Client: The target is a carrier domain-containing protein from Alphaproteobacteria: MKEIVKRSIEELNELLPMQKKLSIEEKTPLVGEKSSLESIDLVNLFVCLEKNLKEKKNHTLTFDEILQNIEHLKTVGSLELFLTKKFENEKK

The starting antibody Fv is: VH: QVQLQQPGAELVKPGASVKLSCKASGYTYFFDEMHWVKQRPGRGLEWIGRIDLYTLLTKYNEKFKSKATLTVDKPSSTAYMQLSSLTSEDSAVYYCARLDFGRYRAPFYWGQGTTVTVSS VL: QAVVTQESALTTSPGETVTLTCRSSTGAVTAGGGANWVQEKPDHLFTGLIGGTTNRMPGVPARFSGSLIGNKAALTITGAQTEDEAIYFCALRIGSHTVFGGGTKLTVL

Structure prediction before any mutation:
């Protein structure tokens, strides 16, 4: 899941102004009061994630699933963990 | 469908403040912005600013930074704009407009506007 | 300061196709934050038509479509009707701000 999250953040960064670009580190904030991302930035990130999960792993992630878990997706690291746990059962 | 409810009119005195409300009803997505827009005859539409309804981040047109303050009360689904130090230049129709980013469609819902009249 | 430019007025006839454009002074209009189109009819009746550059609002007739044409956002009315006589504003997300165009008065004769 680290590769998928990294690629999705790189794609988001292409849409962000230079001063808003994110570093790709486990503690980098995505959601919550420490994050500078607006709702449109979060939606663009989740679009990139949905695309990359489908293309690379044939996994489907819905916005409803993201919304239900949004408060657990505060950092890059927690996003990676959520995706790893979410798709553990789909390997089989 | 989202509906935005604004009071029809506010009559206020110069030098006072007014707090305009915009109540959202209907089914909405999580990632929304509330925008505020000023209209005077012959002057078109002026963007005042926006408040992100999820992150609570605000952005203002520089012209309005000292005039307007945007807030939201999430439990009541009501956004507010406070206009301070009112003058006759503030007499206008003020719209709230909601931009909903859910499912990438970005629908743009408009309120019917509040007419603010600043009179001595 | 960014300026958004629209045609000041256009005239068309019922059944004709008309295209309104919306240009940013800072460069090409992109699909990112999107262009939004809103119709104003008498008594300050504002109806959102298009959000996110191409997405028609619920209940908006199919004759309205949004697109990017070259460097501009565009609103196309395919088969204009007399009830489409109105003022049409575009709003562009430029940097961290939203900027409205001056509006296009569409006359349908």
């Amino acid at each position: 899941m680290k590769e998928i999250v990294k690629r999705s953040i790189e794609e988001l960064n292409e849409l962000l102004p230079m001063q808003k670009k994110l570093s790709i580190e486990e503690k980098t904030p995505l959601v919550g009061e420490k994050s500078s991302l607006e709702s449109i930035d979060l939606v663009n990130l989740f679009v990139c994630l949905e695309k990359n999960l489908k293309e690379k792993k044939n996994h489907t992630l819905t916005f409803d699933e993201i919304l239900q878990n949004i408060e657990h997706l505060k950092t890059v690291g927690s996003l990676e963990l959520f995706l790893t746990k979410k798709f553990e059962n789909e390997k089989k | 469908q989202v509906q935005l409810q604004q009071p029809g009119a506010e009559l206020v005195k110069p030098g006072a403040s007014v707090k305009l409300s915009c109540k959202a009803s209907g089914y909405t997505y999580f990632f929304d912005e509330m925008h505020w827009v000023k209209q005077r005859p012959g002057r078109g539409l002026e963007w005042i600013g926006r408040i992100d309804l999820y992150t609570l981040l605000t952005k203002y047109n520089e012209k309005f930074k000292s005039k307007a303050t945007l807030t939201v009360d999430k439990p009541s689904s009501t956004a507010y704009m406070q206009l301070s130090s009112l003058t006759s230049e503030d007499s206008a129709v003020y719209y709230c407009a909601r931009l909903d980013f859910g499912r990438y469609r970005a629908p743009f819902y408009w309120g019917q506007g509040t007419t603010v009249t600043v009179s001595s | 300061q960014a300026v958004v430019t629209q045609e000041s007025a256009l005239t068309t006839s019922p059944g004709e196709t008309v295209t309104l454009t919306c240009r940013s002074s800072t460069g090409a209009v992109t699909a990112g934050g999107g262009a939004n189109w809103v119709q104003e009819k008498p008594d300050h009746l504002f109806t959102g038509l298009i959000g996110g550059t191409t997405n028609r609002m619920p209940g908006v007739p199919a004759r309205f479509s949004g697109s990017l044409i070259g460097n501009k956002a565009a609103l196309t009315i395919t088969g204009a009707q007399t009830e489409d006589e109105a003022i049409y504003f575009c709003a562009l997300r430029i940097g961290s701000h939203t900027v409205f165009g001056g509006g296009t008065k569409l006359t349908v004769l």

Consultant: All structures and outcomes here are computed predictions, not measurements, and real binding may differ.

Client: Numbering sequentially along each chain, with H: for heavy, L: for light and no prefix for the target, is the H:leucine 57 to isoleucine variant predicted to be better, worse or the same?

Consultant: Better, by prediction. In the second heavy-chain loop, H:Leu57 only grazes target Ser36, Leu37 and Glu38, whereas H:Ile57 rests against Glu38. Branching nearer the backbone may bring its bulk closer to that residue. This variant becomes the reference, the best design so far, on which replacements are made and judged.

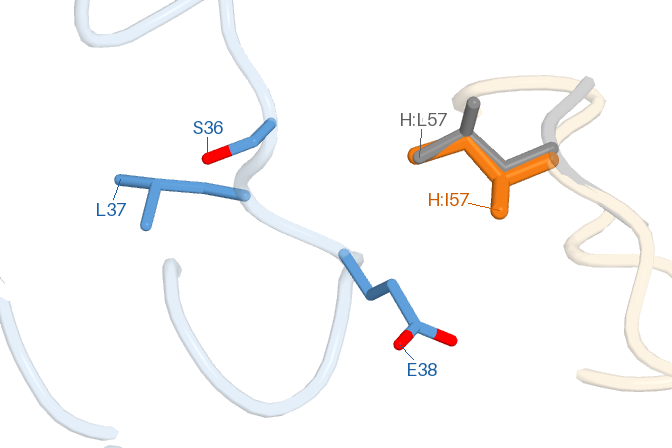
H:leucine 57 to isoleucine, with the old side chain gray, the new one orange, and target Ser36, Leu37 and Glu38 blue. Only one of the repeated predictions is pictured each time, with dashes for its possible hydrogen bonds; only those that persist from model to model count as bonds in the text.

Client: Is the H:tyrosine 54 to phenylalanine variant expected to bind more tightly than the reference?

Consultant: No, predicted binding is essentially unchanged. Both rings lie against target Val31 and Leu42, and phenylalanine also reaches Ile70. The hydroxyl seems dispensable on this nonpolar patch. The reference keeps tyrosine.

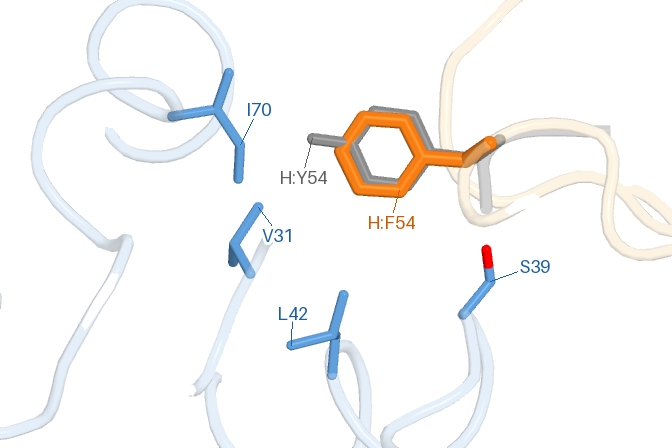
H:tyrosine 54 to phenylalanine, with target Val31, Leu42 and Ile70.

Client: Which direction does binding move with H:phenylalanine 31 to leucine, H:threonine 55 to tyrosine and H:phenylalanine 101 to alanine?

Consultant: Sharply downward in the prediction, so the reference stands. There, H:Phe31 covers target Ser39, Leu42, Val43, Phe46, Phe63 and Leu67, H:Phe101 meets Ser39, Ile40 and Val43, and H:Thr55 touches Glu38. Removing both rings probably sacrifices hydrophobic packing, but the variant cannot be placed reliably enough to tell.

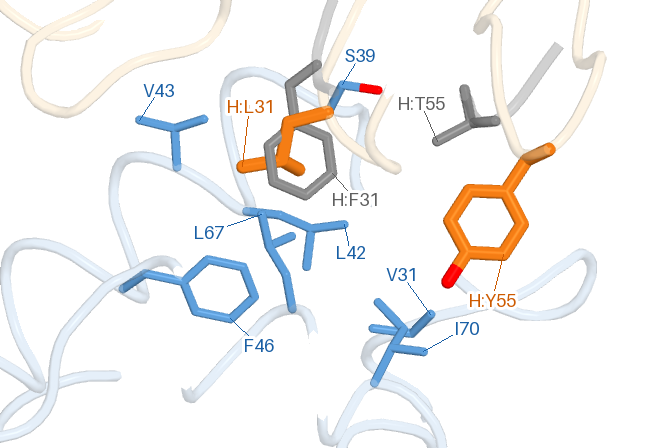
H:phenylalanine 31 to leucine and H:threonine 55 to tyrosine, with target Leu42, Val43 and Phe46.

Client: Is the variant with H:tyrosine 54 to tryptophan, H:lysine 59 to leucine and H:phenylalanine 101 to glutamate better, worse or the same?

Consultant: Far worse, as modelled, and it is dropped. Its position on the target is uncertain. Tryptophan might crowd target Val31 and Leu42, while glutamate would put charge beside nonpolar Ile40 and Val43. H:Lys59 only brushes Glu38, though losing its positive charge could also matter.

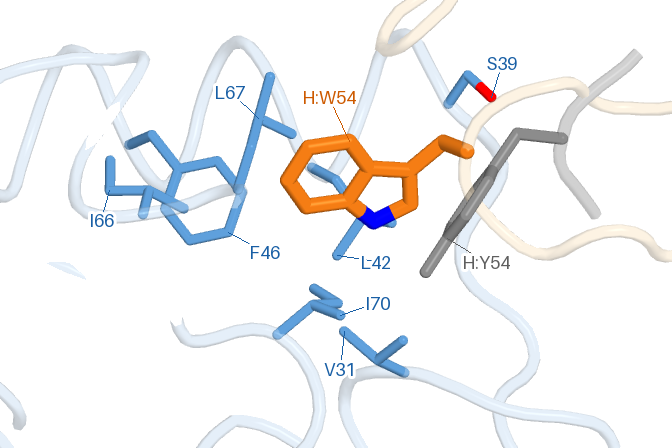
H:tyrosine 54 to tryptophan, with target Val31, Leu42 and Ile70.

Client: Do H:phenylalanine 30 to leucine, H:tyrosine 54 to glutamine and H:tyrosine 104 to histidine tighten predicted binding?

Consultant: No; it is expected to be much weaker, and the reference stays. H:Phe30 normally leans on target Leu67 and H:Tyr54 on Val31 and Leu42, while H:Tyr104 covers Val43 and Val47 and hydrogen-bonds to Glu50. Smaller or more polar side chains may cover these surfaces poorly, although no dependable complex emerges to show it.

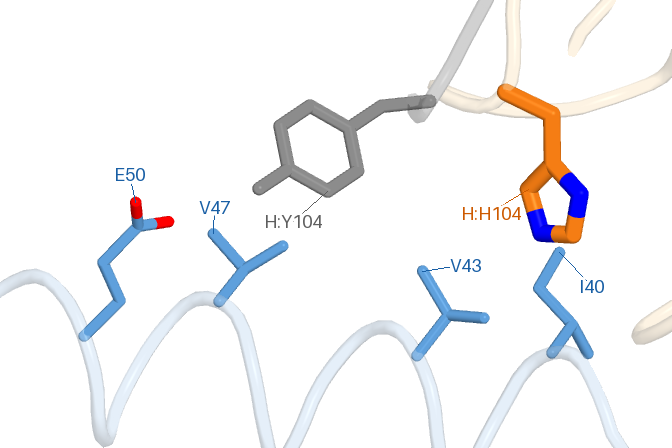
H:tyrosine 104 to histidine, with target Val43, Val47 and Glu50.

Client: Where does binding go with H:aspartate 52 to asparagine, H:isoleucine 57 to threonine and L:arginine 93 to tryptophan?

Consultant: Steeply downward, by prediction, so none is kept. In the reference, H:Asp52 hydrogen-bonds to both the backbone and side chain of target Ser39, H:Ile57 contacts Glu38, and L:Arg93 skims Glu38 and Ile40. Asparagine could weaken those bonds, and tryptophan removes a charge complementary to Glu38, but the new contacts are unresolved.

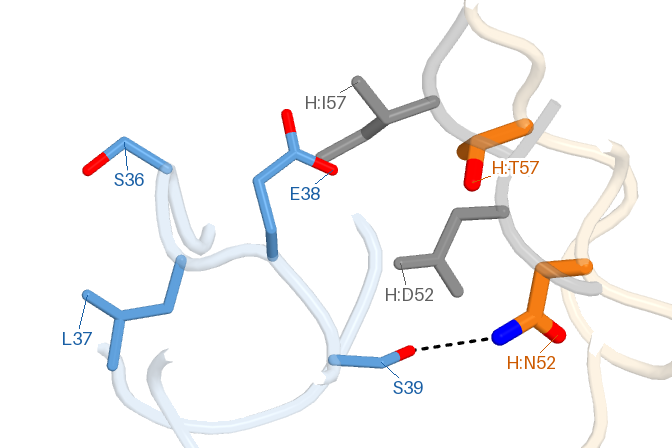
H:aspartate 52 to asparagine and H:isoleucine 57 to threonine, with target Glu38 and Ser39.

Client: Are H:tyrosine 54 to phenylalanine, H:tyrosine 104 to glutamine and L:glycine 34 to arginine together better, worse or the same?

Consultant: Better in the prediction, and all three enter the reference. H:Phe54 retains target Val31 and Leu42, H:Gln104 gives up Val43, Val47 and Glu50, and L:Arg34, in the first light-chain loop, reaches Ile40 where glycine has no lasting contact. Since phenylalanine alone is neutral, the gain plausibly involves the other replacements, perhaps through arginine's long chain lying against Ile40.

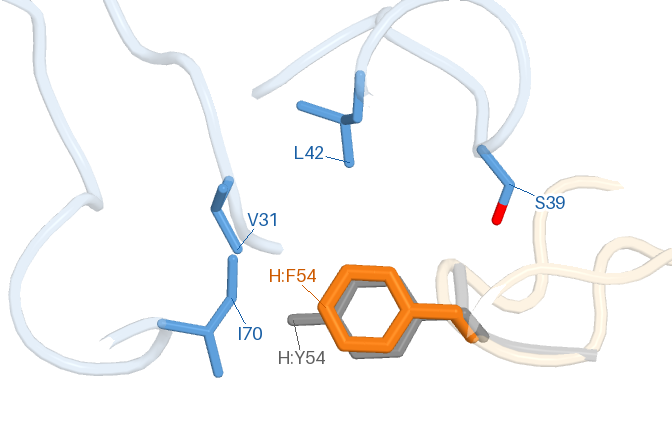
H:tyrosine 54 to phenylalanine, with target Val31, Ser39, Leu42 and Ile70.

Client: Is the H:arginine 103 to glycine variant predicted to bind more tightly?

Consultant: No; computed binding is weaker, so arginine stays. Neither residue touches the target consistently, leaving the result unexplained by contacts. Glycine might make the third heavy-chain loop too flexible.

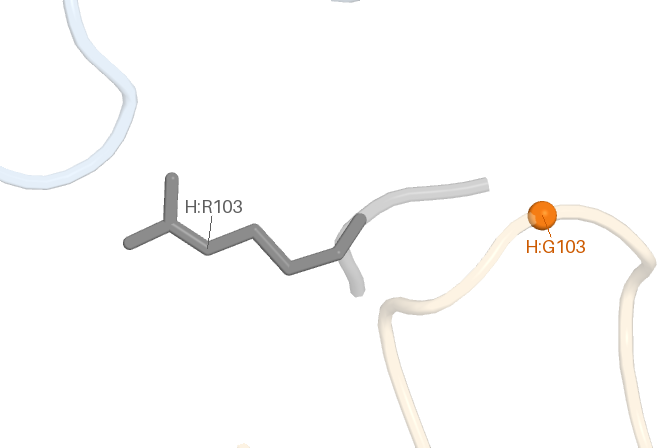
H:arginine 103 to glycine, with the old binder laid onto the new pose.

Client: Which way does binding move with H:aspartate 52 to glutamine, H:lysine 59 to arginine and H:arginine 103 to glutamine?

Consultant: Far downward, as modelled, leaving the reference in place. H:Lys59 has only a glancing contact with target Glu38, and H:Arg103 has no steady partner. The longer glutamine at H:52 may misalign the hydrogen bonds to Ser39, though the variant's geometry is too uncertain to confirm that.

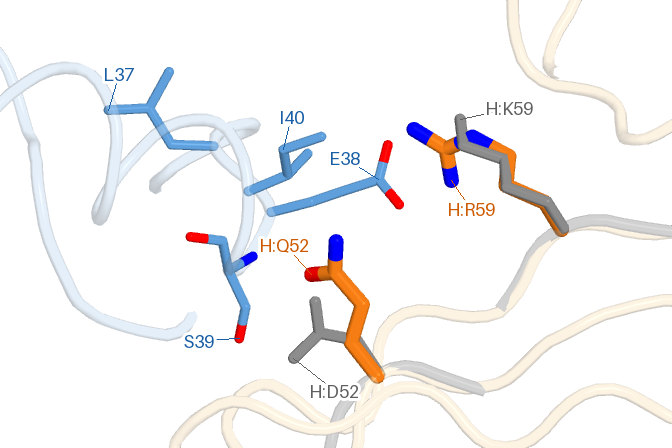
H:aspartate 52 to glutamine and H:lysine 59 to arginine, overlaid on the earlier pose near target Glu38 and Ser39.

Client: How does the variant with H:phenylalanine 31 to tyrosine, H:aspartate 52 to lysine and H:phenylalanine 54 to leucine compare?

Consultant: It is predicted to be much worse and is set aside. Without a trustworthy arrangement, I can only infer why. Tyrosine adds a hydroxyl at the nonpolar patch around target Phe46, lysine cannot accept hydrogen bonds from Ser39, and leucine offers Val31 and Leu42 less surface.

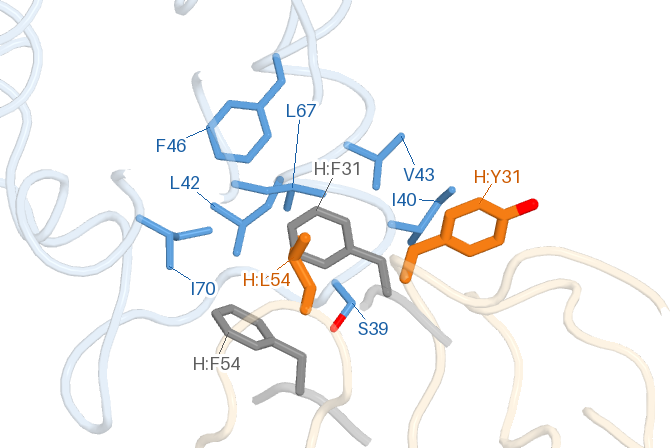
H:phenylalanine 31 to tyrosine and H:phenylalanine 54 to leucine, with target Leu42, Phe46 and Leu67.

Client: Does H:phenylalanine 30 to tyrosine strengthen modelled binding?

Consultant: No, the prediction is about the same, and phenylalanine remains. Tyrosine keeps target Leu67 but loses Ile70, while neighbouring H:Phe31 loses Phe63. Those particular contacts appear to matter little.

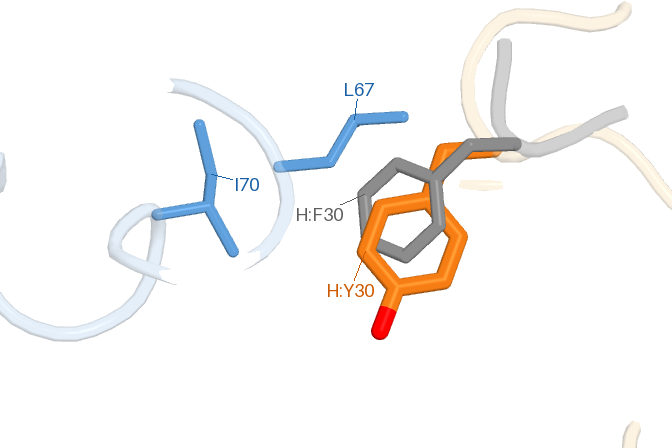
H:phenylalanine 30 to tyrosine, with target Leu67 and Ile70.

Client: Which direction follows from H:phenylalanine 31 to glycine, H:phenylalanine 54 to threonine and L:arginine 34 to glycine?

Consultant: Predicted binding falls a long way, so the reference holds. These replacements remove both rings flanking target Leu42 and the side chain that L:34 lays against Ile40. Lost packing is a likely cause, though no clear binding mode is found.

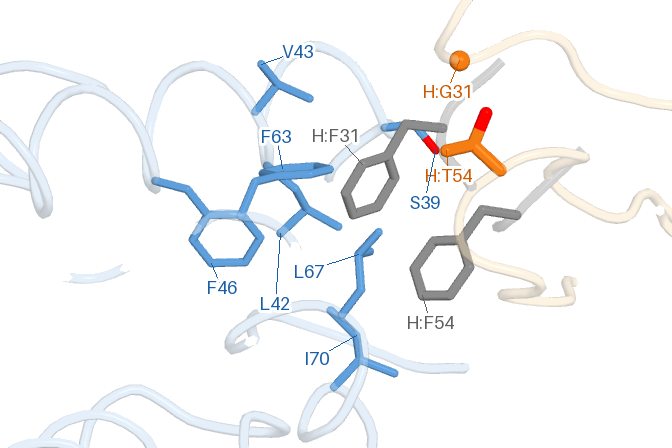
H:phenylalanine 31 to glycine and H:phenylalanine 54 to threonine, with target Leu42, Phe46 and Phe63.

Client: Is H:arginine 50 to threonine better, worse or the same?

Consultant: Far worse, by prediction, so arginine is retained. H:Arg50 forms a salt bridge with target Glu38, whereas short, neutral threonine makes no lasting contact. H:Ile57 also loses Glu38, and H:Phe101 and L:Arg34 lose Ile40. H:Lys59 picks up a bridge to Glu38 and H:Arg103 meets Asn44, without compensating. This single replacement suggests that H:Arg50 anchors the surrounding interface.

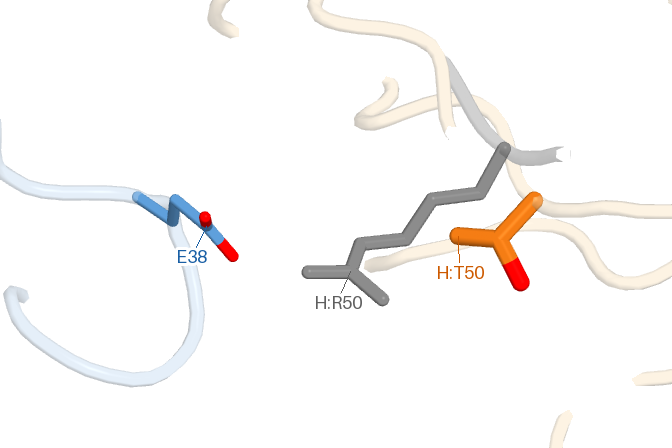
H:arginine 50 to threonine, with target Glu38.

Client: Is tighter binding expected with H:aspartate 32 to alanine, H:leucine 56 to glycine and L:glycine 32 to arginine?

Consultant: Yes, predicted binding is tighter, and this becomes the reference. Their own contacts do not explain it: before and after, H:32 only grazes target Ser39, and the other two have no steady partner. Elsewhere, H:Arg103 gains a salt bridge to Glu50 and settles against Glu50 and Phe63. The benefit may be indirect, and no single replacement can take credit.

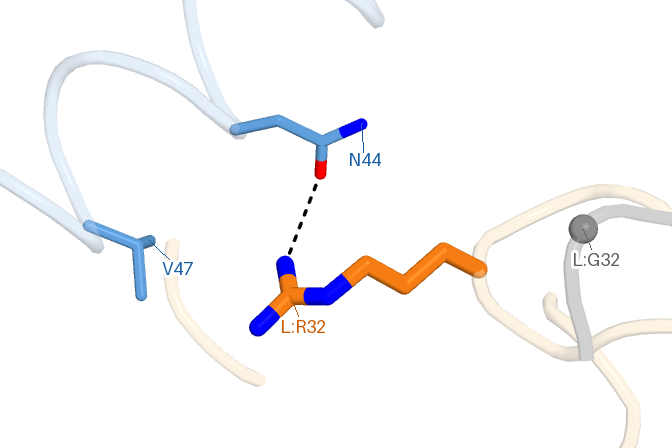
L:glycine 32 to arginine near target Asn44 and Val47, with the old binder laid onto the new pose.

Client: Which way does binding go with H:aspartate 52 to serine, H:phenylalanine 54 to valine and H:phenylalanine 101 to valine?

Consultant: Strongly downward in the prediction, and nothing carries forward. Serine may fall short of target Ser39, while valines probably cannot replace the rings against Val31, Leu42 and Ile70 or Ile40 and Val43. The variant has no reliable placement to check this against.

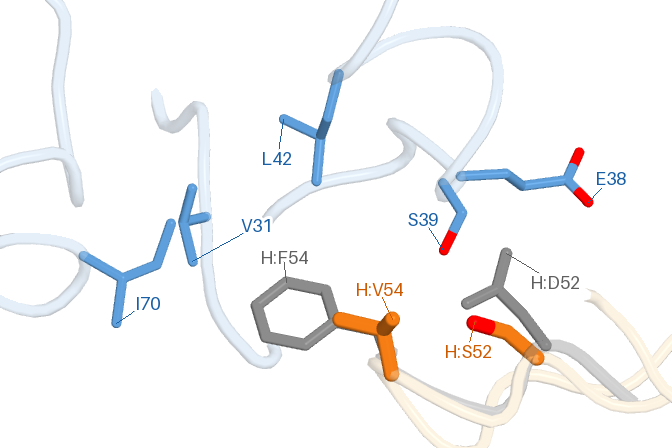
H:phenylalanine 54 to valine and H:aspartate 52 to serine, overlaid on the earlier pose near target Val31, Ser39 and Leu42.

Client: Are H:aspartate 52 to glycine, H:phenylalanine 54 to tyrosine and H:isoleucine 57 to leucine better, worse or the same?

Consultant: Worse, as computed, so they are not adopted. H:Gly52 loses the hydrogen bonds to target Ser39, H:Tyr54 leaves its nonpolar patch, and H:Thr55 loses Glu38. H:Leu57 still meets Ser36 and Glu38, and H:Phe30 gains Val31. The missing bonds may loosen the loop, but undoing the favorable isoleucine could contribute too.

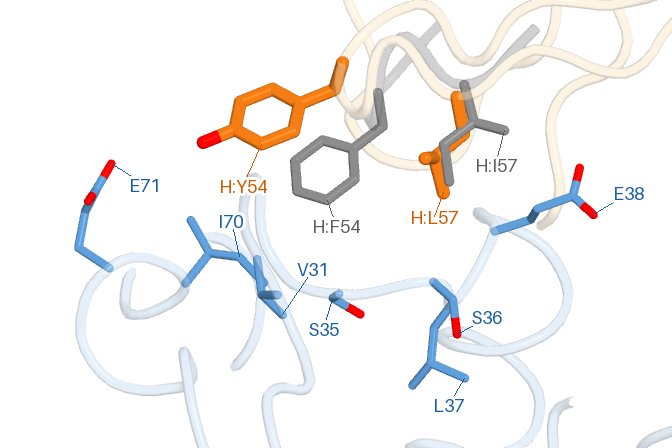
H:isoleucine 57 to leucine and H:phenylalanine 54 to tyrosine, with target Val31, Ser36, Glu38 and Ile70.

Client: Which design is best overall?

Consultant: The current reference, predicted to bind far better than the start, with a confidently modelled interface. It carries H:Ala32, H:Phe54, H:Gly56, H:Ile57, H:Gln104, L:Arg32 and L:Arg34. Its sequence is: VH: QVQLQQPGAELVKPGASVKLSCKASGYTYFFAEMHWVKQRPGRGLEWIGRIDLFTGITKYNEKFKSKATLTVDKPSSTAYMQLSSLTSEDSAVYYCARLDFGRQRAPFYWGQGTTVTVSS VL: QAVVTQESALTTSPGETVTLTCRSSTGAVTARGRANWVQEKPDHLFTGLIGGTTNRMPGVPARFSGSLIGNKAALTITGAQTEDEAIYFCALRIGSHTVFGGGTKLTVL

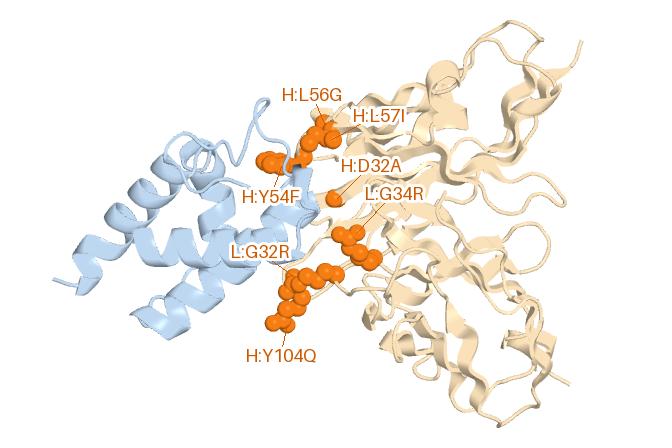
The final complex, with the target pale blue, the binder pale orange, and side chains that differ from the start as orange spheres.

Client: What does this target want from a binder?

Consultant: The predictions favor a polar anchor beside aromatic packing. Single replacements support arginine at H:50 to pair with target Glu38, isoleucine at H:57 alongside it, and arginine at H:103, which reaches Glu50 in the final design. Evidence from combined replacements is less direct, but favors aspartate at H:52 to hydrogen-bond with Ser39, and phenylalanines at H:31 and H:101 over the helical surface of Ile40, Leu42, Val43, Phe46 and Leu67. H:54 suits phenylalanine or tyrosine against Val31 and Leu42, and H:30 accepts either against Leu67. The predictions argue against removing the anchoring arginine, disturbing the Ser39 bonds, or making the central rings small or polar.